User: The target is D,D-heptose 1,7-bisphosphate phosphatase from Rhodospirillales.

Target sequence: MIAPKQPKPAAFLDRDGVLNLDIGYAHRPDQISWVVGAKAAVQLLNQRGYWVFVVTNQAGIARGLYDQKAVNDLHLWMASEMRQAGAVIDDFRFAAFHPDFDDGRFSAQSDWRKPGPGMILDLQAHWPVIQDGSFLIGDRDSDVAAAKAADLPGFLFDGDDLLATIKNILRQLDSASVAVESPDNRHK

Starting minibinder: MTIEEVLEMEDKEFEELVEKLDKYLKEMGLGSIILNEKDGPIYFVSYTEEEAIEIIEYVLEEN

The two are predicted to dock like this:
Amino acid sequence: MIAPKQPKPAAFLDRDGVLNLDIGYAHRPDQISWVVGAKAAVQLLNQRGYWVFVVTNQAGIARGLYDQKAVNDLHLWMASEMRQAGAVIDDFRFAAFHPDFDDGRFSAQSDWRKPGPGMILDLQAHWPVIQDGSFLIGDRDSDVAAAKAADLPGFLFDGDDLLATIKNILRQLDSASVAVESPDNRHK
Amino acid sequence: MTIEEVLEMEDKEFEELVEKLDKYLKEMGLGSIILNEKDGPIYFVSYTEEEAIEIIEYVLEEN
């Protein structure tokens, strides 16, 4: 008997350029260098009651540079590395589809590729996600566009300190919630 | 049953399991268990192998 999951807001994180340094087509553990503060940021999100999800475009699959197995194996390894540091990534989605390399294998999931919202929507379908307080962080305009398409706030990461960035996002979201509730609810 | 038994199912039976499992996981908000067709292991980030098999067995029994 599997117990039901408690609803939580979700943080949707890009992989390359957010959790790990973007070297182009990273697909093996030895190619991963963590962004400053990445593991601590995930741990903070865990402590604040967030689901933590990764949503990543992986055009290398469509290009034939690596396969879905390599990406799945890498994600299991990344999740294990996080757990060793006391941080939990709850799930991953990747978009194997790319319009410039479409041989039909992945076209049924064409809306998963950011700026489409498909990966975000699929995670929301499988996990009890509270919309209020949920957000996306990525390093590209396509990430923010995917968040907008899923009715989530999207934030751009500049590649510096992910922990500091996540702290700022959470303060910003907390301030917006308090501002809405501080009035006596008779206006606005 | 075992992981090997799931992966050795006939293709049609496996595809039906994939659909039923995904439906159940969505309906119950239980996250994800990813079944690759014939080329890979079962992937589950938030479950142990035993937990994943328990869910699969439940889906097969309840239809």

Model: All structures and binding effects discussed here are computed predictions, not measurements.

User: What do the binder mutations K26E, N36H and Y43I do together? K26 rests against target H126, N36 grazes target N72, and Y43 lies on target N72 and L76 while hydrogen-bonding to D73.

Model: The predicted effect is strongly negative. No reliable bound arrangement emerges. Losing the tyrosine's ring and hydroxyl may matter, but the three mutations cannot be separated.

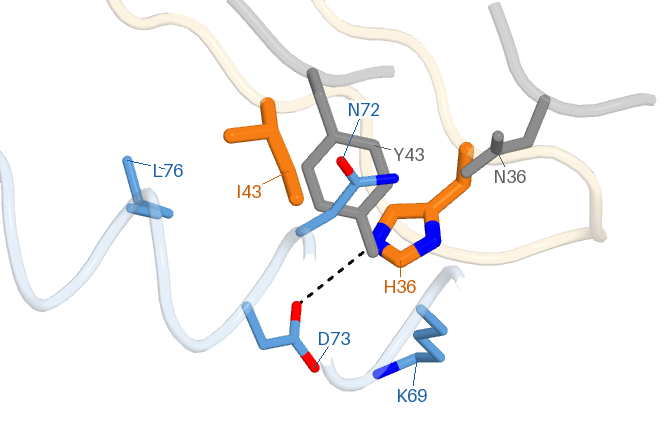
Y43I and N36H near target K69, N72, D73 and L76, with old side chains gray, new ones orange and target residues blue. The close-ups each come from a single predicted structure, whose polar contacts are dashed; the text follows the consensus of the predictions, so the two can differ.

User: What about E51K, in the binder's third helix? E51 sits against target I2.

Model: It is predicted to impair binding relative to the start. K51 still meets I2, and binder L30 now does too, so the contacts do not explain the decline.

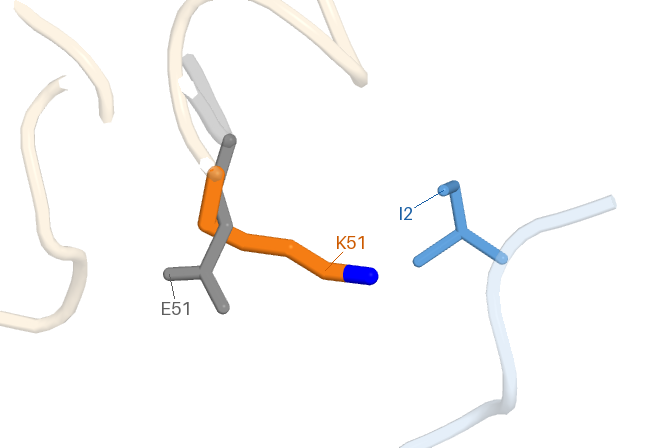
E51K beside target I2.

User: Binder S32, in a loop, hydrogen-bonds to target D91 and R93. How does S32E fare?

Model: The modelled interaction gets much weaker, and the binder's placement becomes uncertain. Glutamate is probably too long for this spot, and D91 may repel its charge.

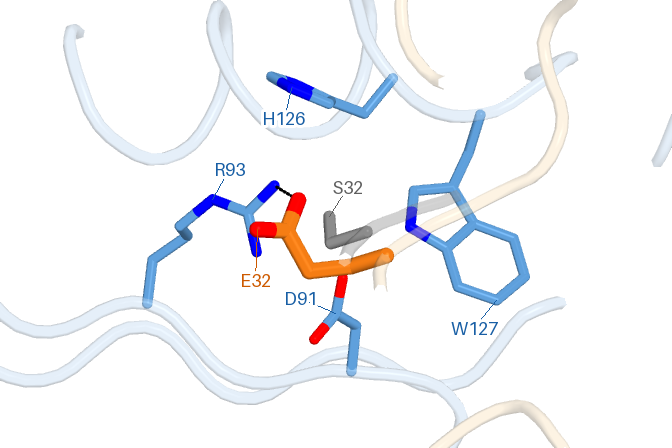
S32E with target D91, R93, H126 and W127.

User: And E51L, replacing the glutamate next to target I2?

Model: This is predicted to impair binding severely, leaving no dependable model of the complex. Since lysine also does poorly, the negative charge may be useful here, despite the hydrophobic neighbor.

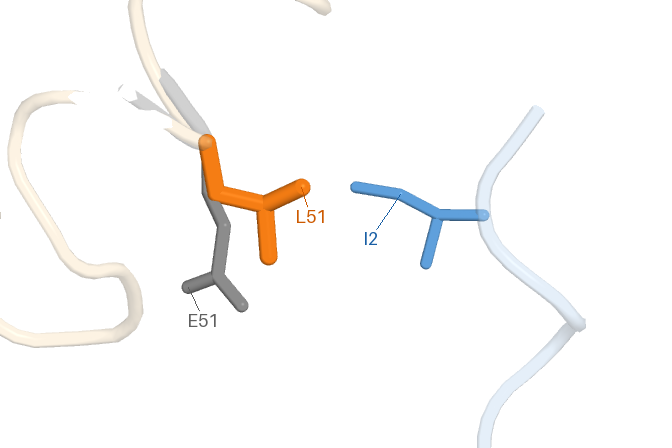
E51L beside target I2.

User: What does F44M do? This binder loop residue only brushes target L76.

Model: The predicted effect is about neutral. Methionine brushes L76 too, suggesting that the ring adds little, and binder E51 slips off target I2. The start remains the best design so far.

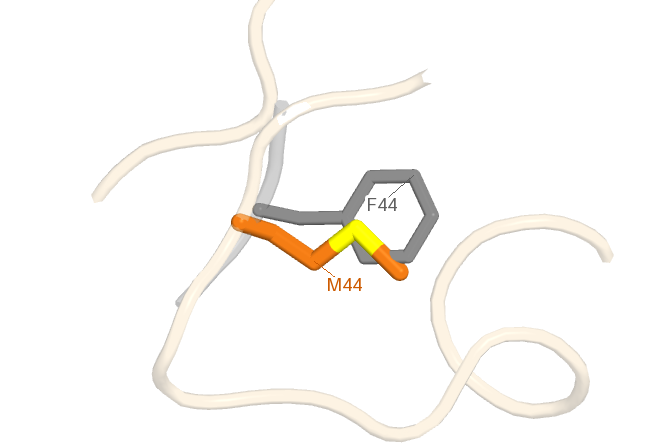
F44M, with no target residue close enough to be drawn.

User: P41, on the binder's second strand, makes slight contact with target K69. What happens with P41E?

Model: It is predicted to improve binding. E41 lies against K69 and forms a salt bridge with it, which likely outweighs repulsion from nearby target D73. P41E is carried forward in the best design so far.

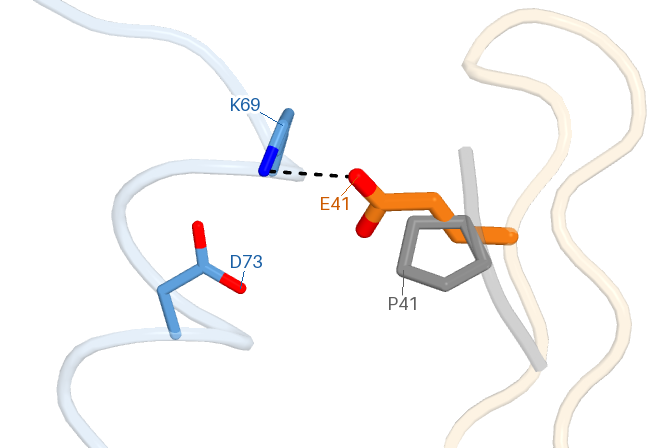
P41E with target K69 and D73.

User: On that background, what about Y43S? The tyrosine, on the same strand, contacts target N72, D73 and L76.

Model: The modelled interaction gets far weaker. Serine keeps only a glancing contact with L76. A hydroxyl alone seems insufficient without the ring that reaches and covers the target helix.

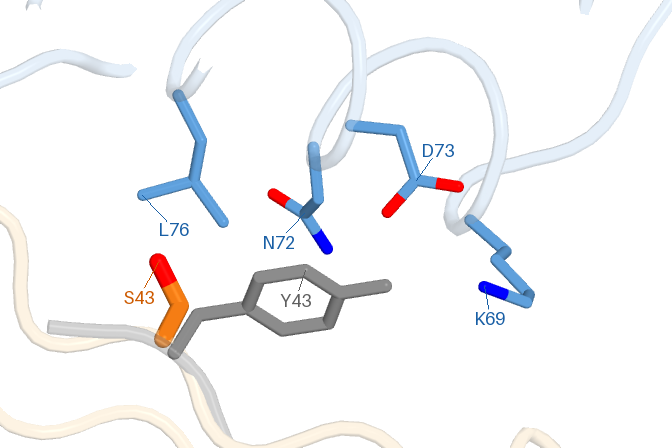
Y43S with target K69, N72, D73 and L76.

User: Suppose a design combines E41R, V45A and E51L. E41 pairs with target K69, V45 rests on target F92, and E51 currently has no stable contact.

Model: The predicted effect is very negative, with no trustworthy binding position. Arginine may repel K69 and alanine may cover F92 poorly, but E51L is already damaging alone in the starting design, so their shares are unclear.

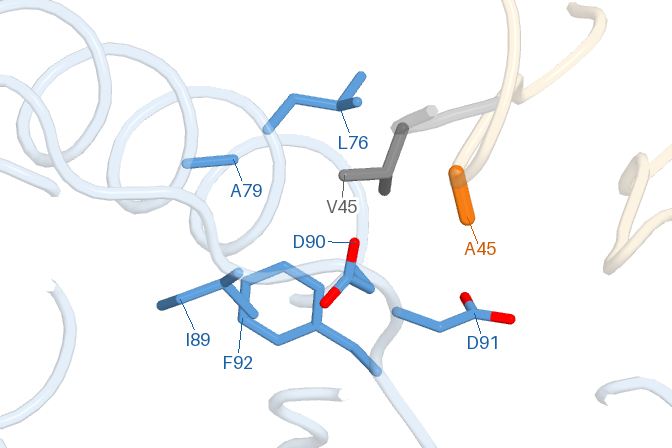
V45A with target L76, A79, I89 and F92.

User: How about K26N, G31R and V45H? K26 touches target A125 and H126, G31 shares a backbone hydrogen bond with H126, and V45 meets target F92.

Model: Together they are predicted to impair binding greatly, and the binder cannot be placed reliably. The loop may need glycine's flexibility, and F92 may prefer a nonpolar partner, though this design isolates neither idea.

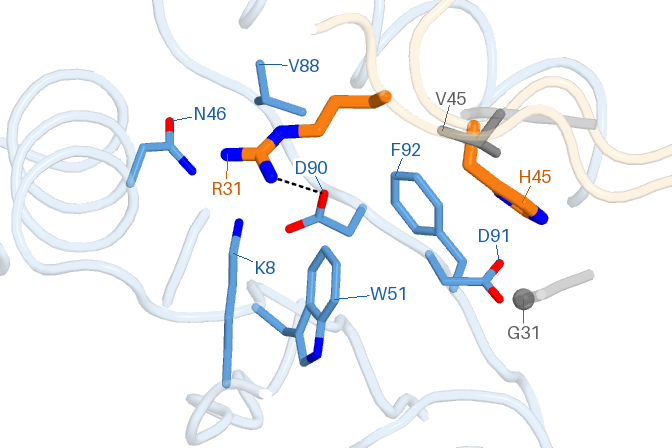
V45H and G31R with target residues including D90, D91 and F92.

User: What comes of L30F, D39N and E51Q? L30 touches target I2 and bonds backbone to backbone with target H126. D39 lies near the like-charged target D67, and E51 has no steady partner.

Model: The modelled interaction gets weaker. F30 keeps both contacts, N39 removes the charge conflict, and Q51 touches I2, so the contacts offer no clear cause. Extra bulk at 30 or lost charge at 51 could contribute.

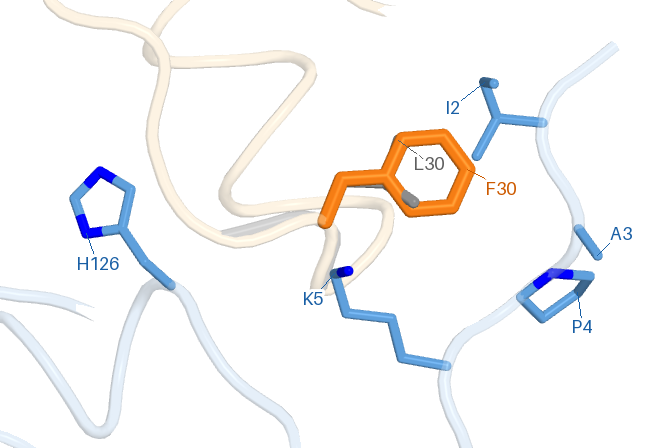
L30F with target I2, K5 and H126.

User: Binder G29, in a loop, skims target K5, H126 and P128. What does G29Q do?

Model: Predicted binding is essentially unchanged. Q29 hydrogen-bonds to the backbone of target Q124 and W127 and nestles against W127 and P128. The cost of ordering and desolvating glutamine may cancel those gains. The best design so far still carries only P41E.

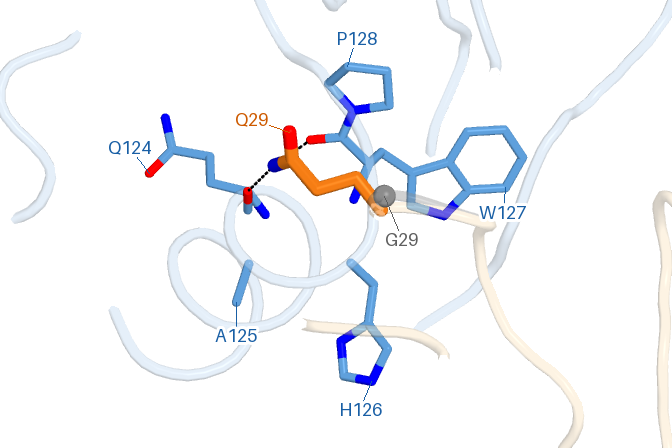
G29Q with target Q124, H126, W127 and P128.

User: And L30Y, where the loop leucine meets target I2 and the backbone of H126?

Model: A large negative effect is predicted, and no convincing complex forms. Both designs with an aromatic residue here lose ground, hinting that a ring fits less well than leucine.

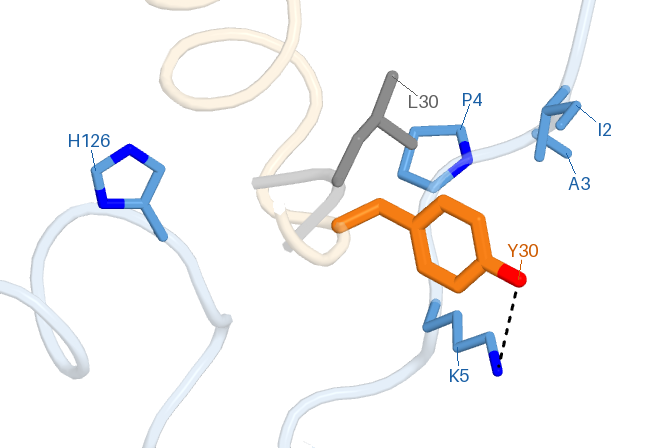
L30Y with target I2, K5 and H126.

User: What if G29Q comes with E19K in the second helix and G40K in the second strand? G29 skims the target around H126, while E19 and G40 make no lasting contact.

Model: The predicted effect is positive, and all three join P41E in the best design so far. Q29 again engages target Q124, W127 and P128, neither lysine finds a steady partner, and binder Y43 loses its bond to target D73. Since G29Q alone is neutral, one or both lysines seem to contribute, perhaps through long-range electrostatics or the binder's fold.

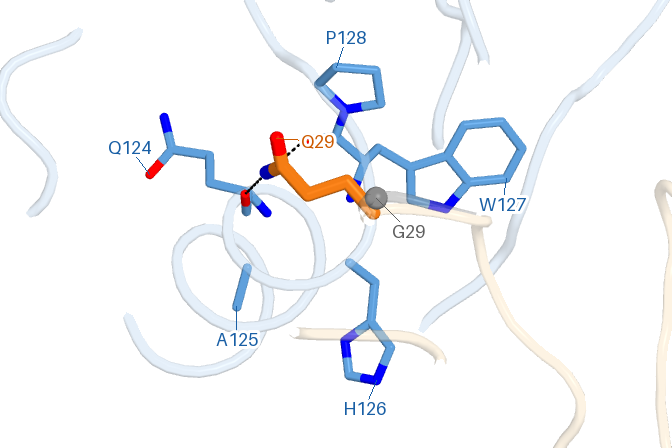
G29Q beside the target stretch from Q124 to P128.

User: How do L25W, I34M and F44M fare? The old residues lightly touch target H126, R93 and L76, respectively.

Model: The modelled interaction gets much weaker. All three still make only marginal contact, with M34 also reaching target N72 and F92. Binder E41 even regains its salt bridge to target K69, which the best design so far lacks. The contacts do not explain the loss, though disturbed packing within the binder might.

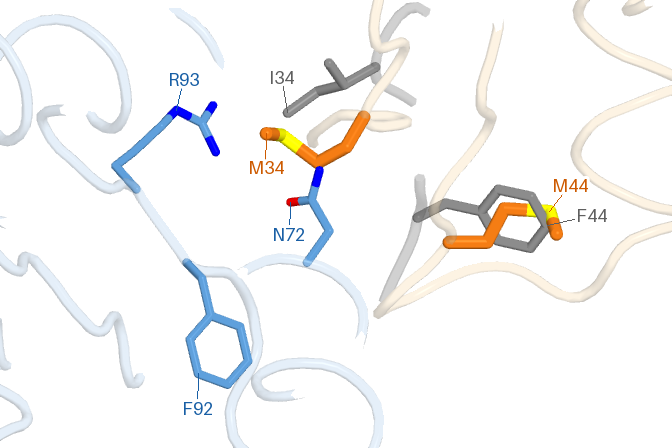
I34M and F44M with target N72, F92 and R93.

User: What about L25I alone? This second-helix leucine just grazes target H126.

Model: It is predicted to impair binding, although I25 makes fuller contact with H126. Isoleucine branches close to the backbone and may suit this helix less well.

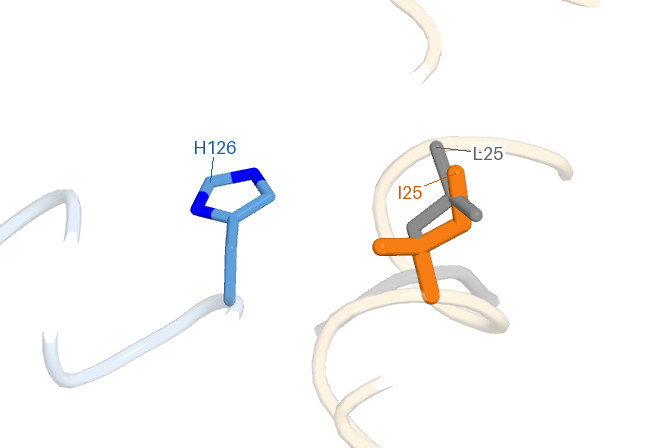
L25I beside target H126.

User: And I3F, V45P and E57K? V45 sits on target F92, while binder helix residues I3 and E57 have no steady target contact.

Model: The predicted effect is strongly negative. P45 gives up F92, and its backbone hydrogen-bonds to target R83. Binder Q29, L30 and I34 gain contacts with target H126, K5 and N72, respectively, but binder D22 loses its bond to H126, and E41 and Y43 come away from target K69 and N72. Proline may reshape the loop and shift the interface, though the other mutations could contribute.

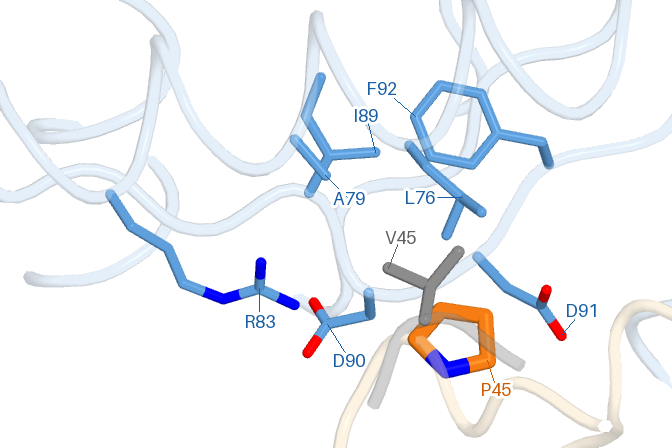
V45P with target L76, R83 and F92.

User: Which design is best overall?

Model: The one with E19K, G29Q, G40K and P41E. Its modelled interaction is far stronger than that of the start, and its interface is predicted with confidence.

Final sequence: MTIEEVLEMEDKEFEELVKKLDKYLKEMQLGSIILNEKDKEIYFVSYTEEEAIEIIEYVLEEN

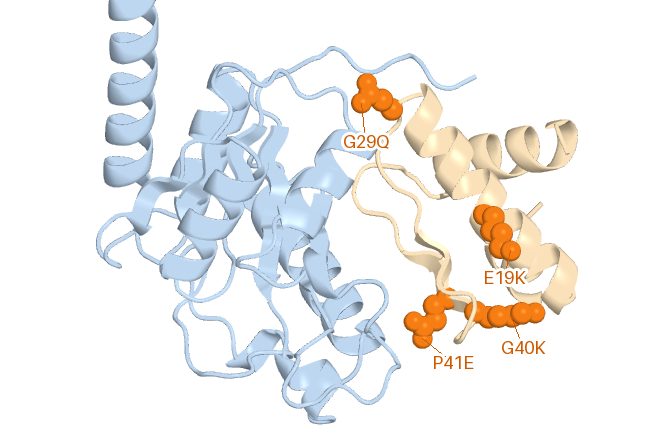
The whole final complex, with the target pale blue, the binder pale orange and side chains that differ from the start as orange spheres.

User: What does this target want from a binder?

Model: The predictions favor surrounding target H126 with a hydrogen bond from binder D22, packing from K26 and backbone bonds from L30 and G31. They also favor a small polar residue at binder position 32 for target D91 and R93, tyrosine at 43 over target N72 and L76, and glutamate at 41 beside target K69. Valine at 45 appears to suit target F92, though its replacements all come with other mutations. Binder E51, E54 and I55 cover target M1 and I2, with glutamate preferred at 51. Glutamine at 29 is favored in combination with lysines at 19 and 40.

The predictions argue against a long acidic side chain at 32, a small one at 43, aromatic rings at 30, and replacing binder L25 or E51. Added contacts alone do not reliably improve predicted binding.